# Shaping a minibinder against a CdiI immunity protein

The target is a protein containing a CdiI immunity domain, and the sequence used may cover only part of it.

Target sequence: MLDRQVVKEFLSCRFCDLDLEAPHDIDREALVEAFCQYVEDDYYEWLKDNFKSFFNYGDPDWEWIRRKISLLRTSGE

Starting design: SNGRVYTKRHGGLLMFLFQAEGPLTKEAQKRIEEIARKVEEHPEFREIVVEVDGFAAPRMVMFLVEVKEDVSDEEAERILEFIREEIERIVREQ

Predicted structure:
């Protein structure tokens, strides 16, 4: 099981490296949890469409990500 | 064990994530990121690999490996095993 604090630090390092800032309305803890659930379980396929763009080039679809995080909260995990 | 490994495959995209048990030195991080070039230049892999991106932070490492679509799961696993073995060696030597 991924350590959520280690992932949070990792994503912060990567965002800094890419000079990328997530929109202020995206909850950072929710983003960390969504990333961890994607890596630990194939159930959350939504990140795969943004996976390369999100981590390599700093051009994620934030509106799409925001919607998917909202759906995770409605579905209860 | 030096940490936990997670892998995924989505068609021609391989994801390798390593969560280290303890912090990696800056030198280890640099050596780990250089594994991307070793994979791209490897005689066995260079014909099937399109692109490798590696990023290392103090407690976590990620590789994204793009391979040709017809690469078998067995070939993909050999690439990921090579990356794992290289990381383990670097961590051991730090």

The site combines helices and loops. One target helix presents V6, V7, F10, C13 and R14, another presents Y38 and V39, and loops supply L2, D3, F51 and K52. The 94-residue binder meets this surface mainly with four β-strands.

All structures and binding outcomes here come from computation, not experiment. Each candidate carries one change and is compared with the reference, the best design so far, which is initially the starting design.

## 1. D53→N

Predicted binding is stronger with D53→N, in the binder's third strand. Aspartate forms a salt bridge with target R14 and lies against target N56; neutral asparagine keeps only the N56 contact. Binder F55 also loses touch with target C13 and D17, so the contacts do not explain the gain. This candidate becomes the reference.

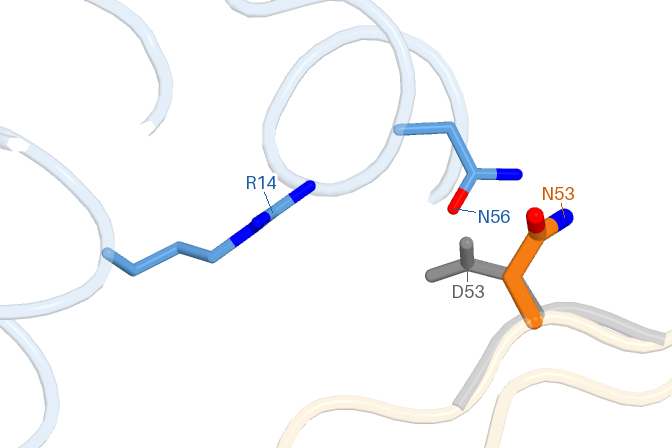
D53→N beside target R14 and N56, with the old side chain gray, the new one orange and target residues blue. Here and below, any dashes link polar atoms that lie close in one sampled model; the text counts only contacts that most of the models share.

## 2. M62→E

With M62→E in the fourth strand, the modelled interaction gets stronger. Methionine rests against target F10, F51 and F55. Glutamate keeps only F10 of these but forms a salt bridge with target R14, a pairing that probably outweighs the lost hydrophobic contact. Elsewhere, binder Y6, H10 and L13 pick up target E40, L47 and K52, respectively, while binder K8 and H10 lose contacts with target Y38. The change is carried forward.

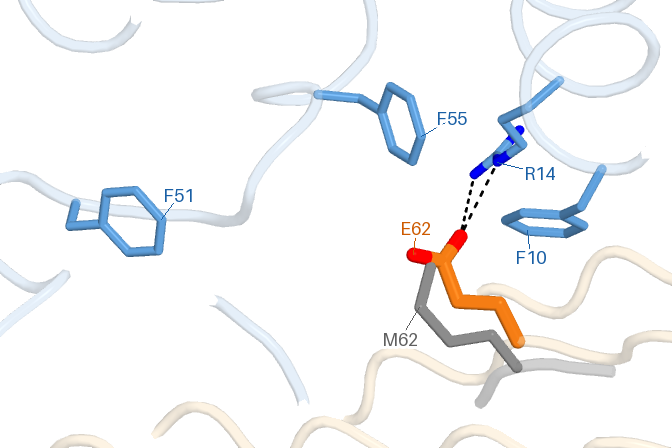
M62→E with target F10, R14, F51 and F55.

## 3. F55→E

The binder change F55→E is expected to hurt greatly. In the reference, this third-strand ring lies across target F10, C13, R14 and D17. The candidate has no reliable docked structure, so its contacts are unknown. Glutamate plausibly covers the hydrophobic patch poorly and brings a negative charge too near D17.

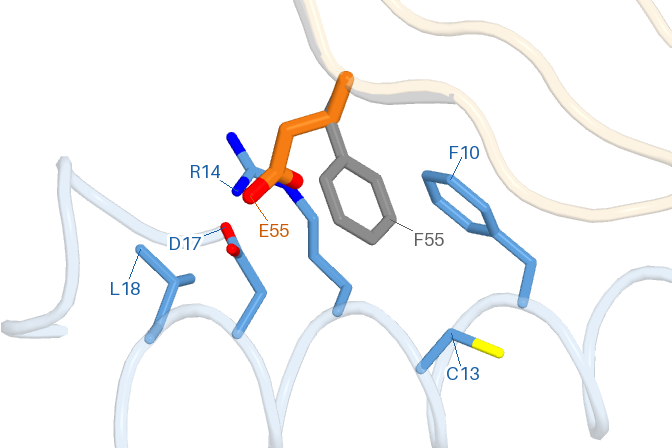
F55→E overlaid on the reference pose, with target F10, C13, R14, D17 and L18.

## 4. Q19→E

Predicted affinity is far lower after Q19→E in the second strand, and the binder cannot be placed with confidence. Glutamine sits against target L2 and D3 and hydrogen bonds to the D3 backbone. Glutamate has nearly the same shape, but lacks the amide's hydrogen-bond donor and may be repelled by D3.

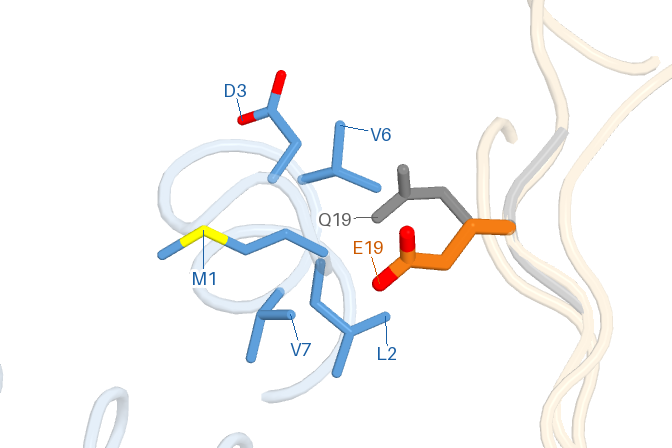
Q19→E overlaid on the reference pose, with target M1, L2, D3, V6 and V7.

## 5. E62→I

E62→I makes predicted binding much weaker, leaving the arrangement of the complex uncertain. Glutamate both touches target F10 and pairs with target R14. Isoleucine might suit the aromatic ring but offers the arginine no partner, which is the likely cost.

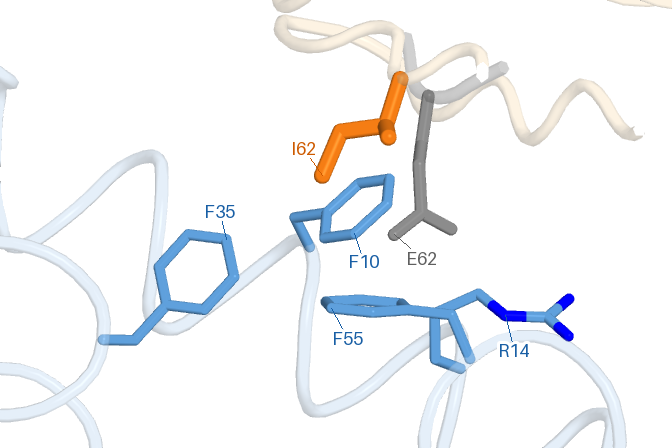
E62→I with target F10, R14, F35 and F55.

## 6. A57→L

The modelled interaction gets far weaker with A57→L in the third strand. Alanine's methyl group sits directly against target F10 and C13. No dependable pose emerges for leucine, but a reasonable inference is that the larger side chain has no room and pushes the strand off the helix.

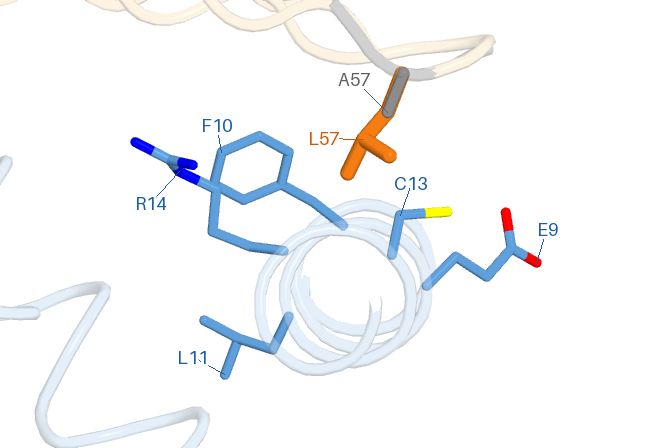
A57→L overlaid on the reference pose, with target E9, F10, L11, C13 and R14.

## 7. F55→M

For F55→M, predicted affinity is much lower. Methionine keeps the ring's contacts with target F10, C13 and R14 but not D17. Binder A57 loses target F10 and binder L13 loses target K52, although binder K8 regains target Y38. A slender, flexible chain may support this part of the interface less well than a ring.

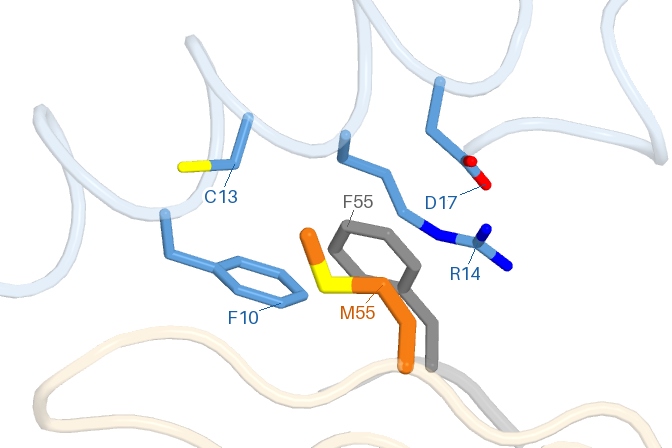
F55→M with target F10, C13, R14 and D17.

## 8. F55→L

F55→L is expected to help. Leucine retains target F10, R14 and D17, giving up C13. Binder K8 and H10 recover contacts with target Y38, including a hydrogen bond from H10, which also reaches target Y44; binder L17 loses target F10 and F35.

Leucine's compact, branched shape may cover the patch better than methionine while letting the sheet settle differently than phenylalanine does. This candidate is the new reference.

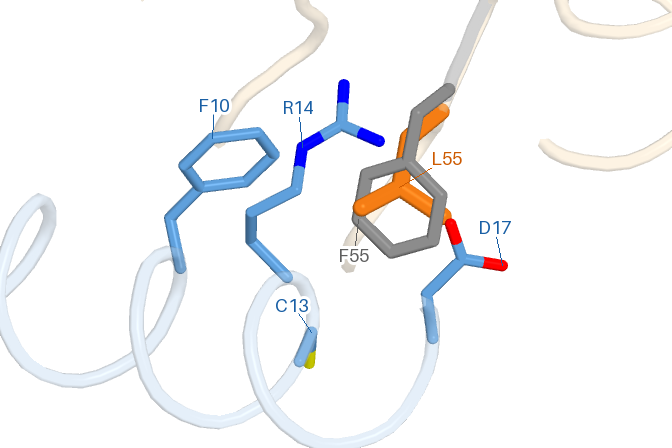
F55→L with target F10, C13, R14 and D17.

## 9. E62→Q

Predicted binding is weaker with E62→Q. Glutamine still touches target F10, but its link to target R14 is a hydrogen bond instead of a salt bridge. Smaller contacts shift both ways: binder K8 gains a hydrogen bond to the target V39 backbone and L17 regains target F35, while binder H10 and L13 lose target L47 and F51. Because the two side chains are so alike in shape, the comparison suggests that charge itself matters.

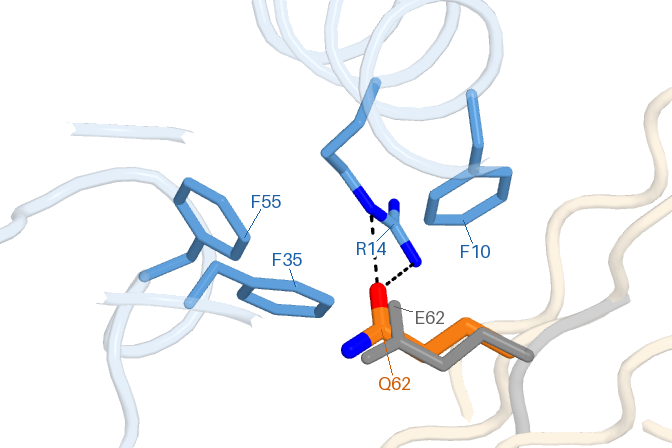
E62→Q with target F10, R14, F35 and F55.

## 10. L13→H

After L13→H in the second strand, predicted affinity is higher. Leucine lies along the target loop at F51, K52 and S53. Histidine keeps only K52 of these and adds a hydrogen bond to target Y57, so a polar ring seems to suit this largely polar spot. Binder L55 also gains target C13, while binder H10 loses target Y44. The change joins the reference.

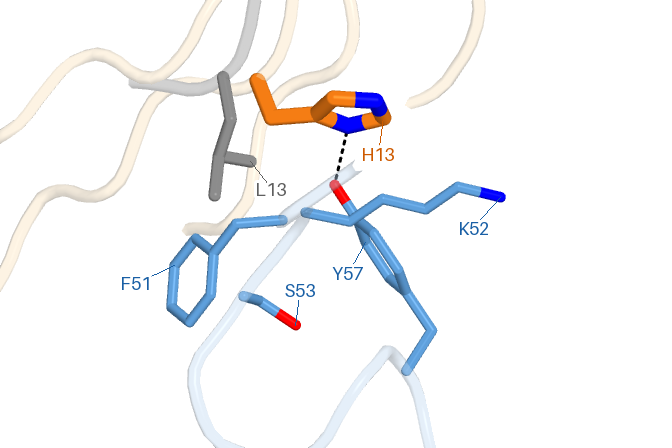
L13→H with target F51, K52, S53 and Y57.

## 11. R59→K

R59→K, in the loop between the third and fourth strands, leaves predicted binding about the same. Both side chains are long and positively charged, and both rest on target V6. Binder H10 regains target Y44 without evident benefit, and the reference keeps arginine.

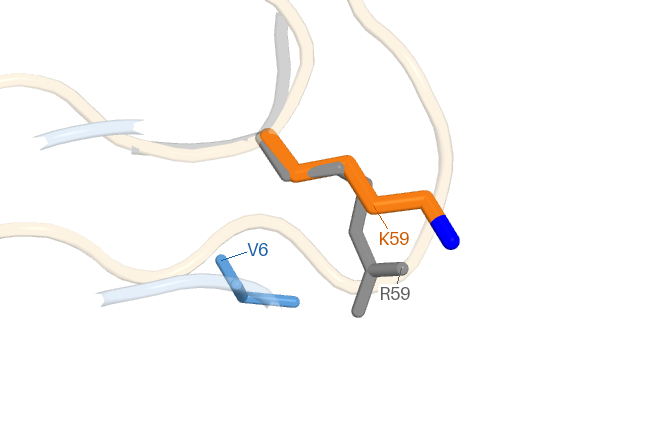
R59→K with target V6.

## 12. L17→A

L17→A is expected to hurt severely, and no convincing complex results. From the second strand, leucine reaches a hydrophobic cluster formed by target L2, F35 and V39. Alanine is probably too short to fill that space, leaving a gap in the interface.

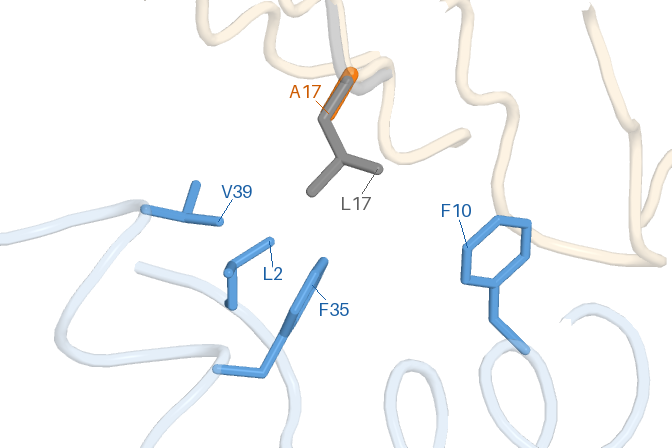
L17→A overlaid on the reference pose, with target L2, F10, F35 and V39.

## 13. E62→W

The modelled interaction gets much weaker with E62→W, and the binder's position becomes uncertain. Tryptophan cannot replace glutamate's salt bridge to target R14, and its bulk may crowd target F10. Like methionine, isoleucine and glutamine, it lacks the negative charge this position appears to favor.

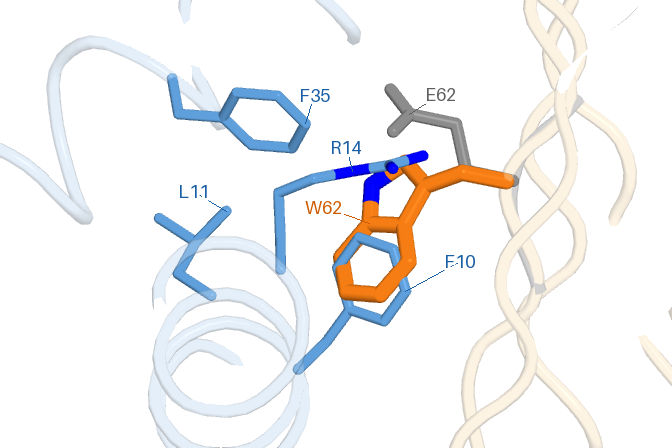
E62→W overlaid on the reference pose, with target F10, L11, R14 and F35.

## 14. R59→I

With R59→I, predicted affinity is far lower and there is no trustworthy pose. Arginine's only contact is with target V6, which isoleucine should suit chemically, so contacts alone give no explanation. The loop may need the positive charge, or may tolerate branching near its backbone poorly.

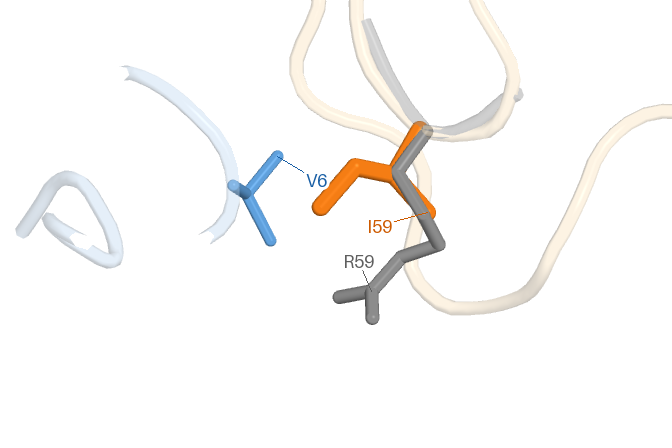
R59→I overlaid on the reference pose, with target V6.

## 15. M60→V

Predicted binding is much weaker for M60→V in the fourth strand. Methionine extends across target V6, V7 and F10. The candidate cannot be docked reliably; valine is also hydrophobic, but probably too short to span the same surface.

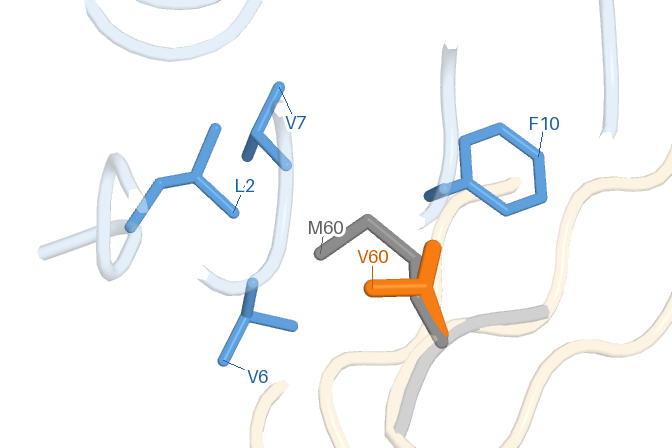
M60→V overlaid on the reference pose, with target L2, V6, V7 and F10.

## 16. R59→V

R59→V is expected to hurt considerably. Valine touches target V6 just as arginine does, so that contact cannot account for the loss. Together with lysine and isoleucine, the result points toward length, charge or loop shape.

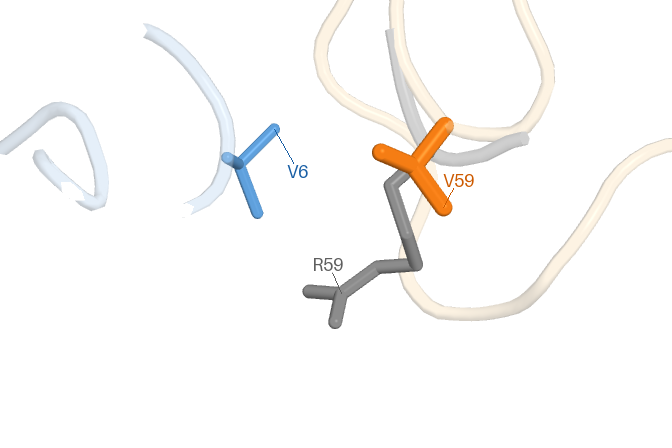
R59→V with target V6.

## 17. Y6→H

The modelled interaction is essentially unchanged by Y6→H in the first strand. Tyrosine lies against target L2 and V39 and hydrogen bonds to the backbone of target M1 and L2. Histidine keeps the packing without those bonds, suggesting that they add little. Tyrosine stays in the reference.

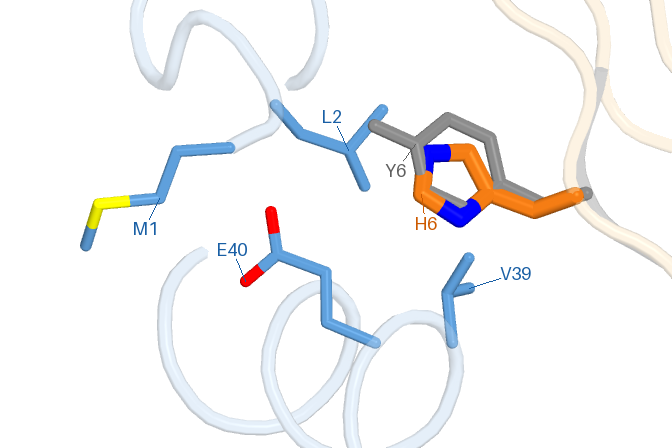
Y6→H with target M1, L2, V39 and E40.

## 18. R59→E

Predicted affinity is much lower with R59→E, which yields no well-defined complex. Arginine rests on target V6, and reversing its charge may cause repulsion from nearby target E9. Glutamate is not branched near the backbone, so positive charge or length is the simplest reading of this position, although the reference shows no salt bridge here.

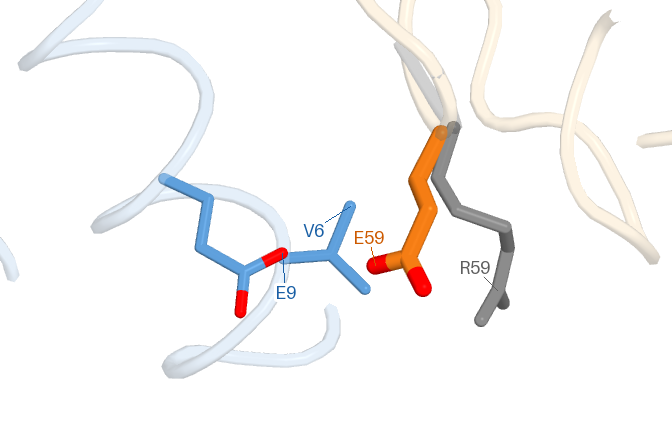
R59→E overlaid on the reference pose, with target V6 and E9.

## 19. Q19→M

Q19→M makes the modelled interaction far weaker, with no credible placement of the binder. Methionine could in principle lie against target L2 and D3 as glutamine does, but cannot donate a hydrogen bond to the D3 backbone. Glutamate shares that limitation, so the neutral amide appears to be what counts.

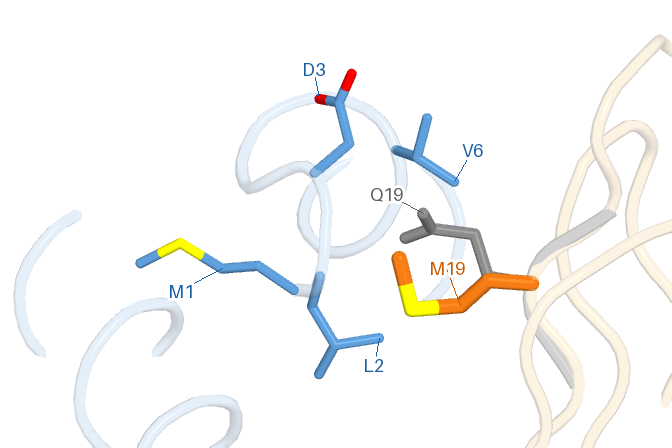
Q19→M overlaid on the reference pose, with target M1, L2, D3 and V6.

## The resulting design

The best design is candidate 10, which combines D53→N, M62→E, F55→L and L13→H. Its predicted binding is far stronger than that of the starting design, and its interface is modelled with confidence. In this structure, binder N53 hydrogen bonds to target R14, alongside the salt bridge from binder E62.

Final sequence: SNGRVYTKRHGGHLMFLFQAEGPLTKEAQKRIEEIARKVEEHPEFREIVVEVNGLAAPRMVEFLVEVKEDVSDEEAERILEFIREEIERIVREQ

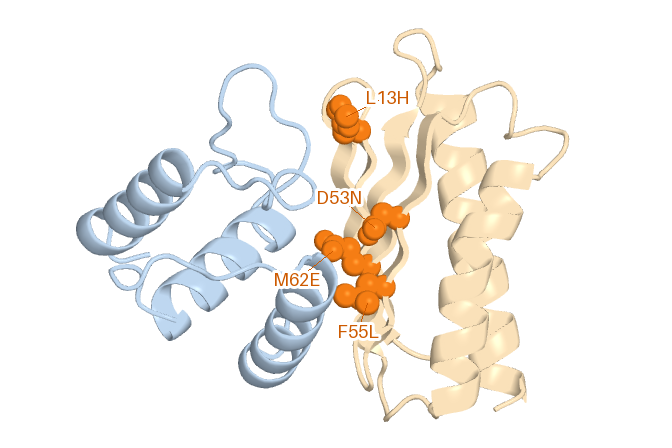
The whole final complex, with the target pale blue, the binder pale orange and the side chains that differ from the start as orange spheres.

## What the target wants from a binder

The predictions favor hydrophobic side chains fitted closely to the helices. Around target F10, that means branched leucine at binder position 55, small alanine at 57 and long methionine at 60, while leucine at 17 meets target L2, F35 and V39. Shortening 17 or 60, enlarging 57, or placing methionine or glutamate at 55 is expected to weaken binding sharply.

The polar preferences are just as specific. The predictions favor glutamate at binder position 62 and asparagine at 53 beside target R14, glutamine at 19 for the target D3 backbone, and histidine at 13 for target Y57. Position 59 accepts arginine or lysine, and position 6 tyrosine or histidine. They disfavor removing the charge at 62 or 59, replacing the amide at 19, and putting acidic groups close to the target's own acidic residues.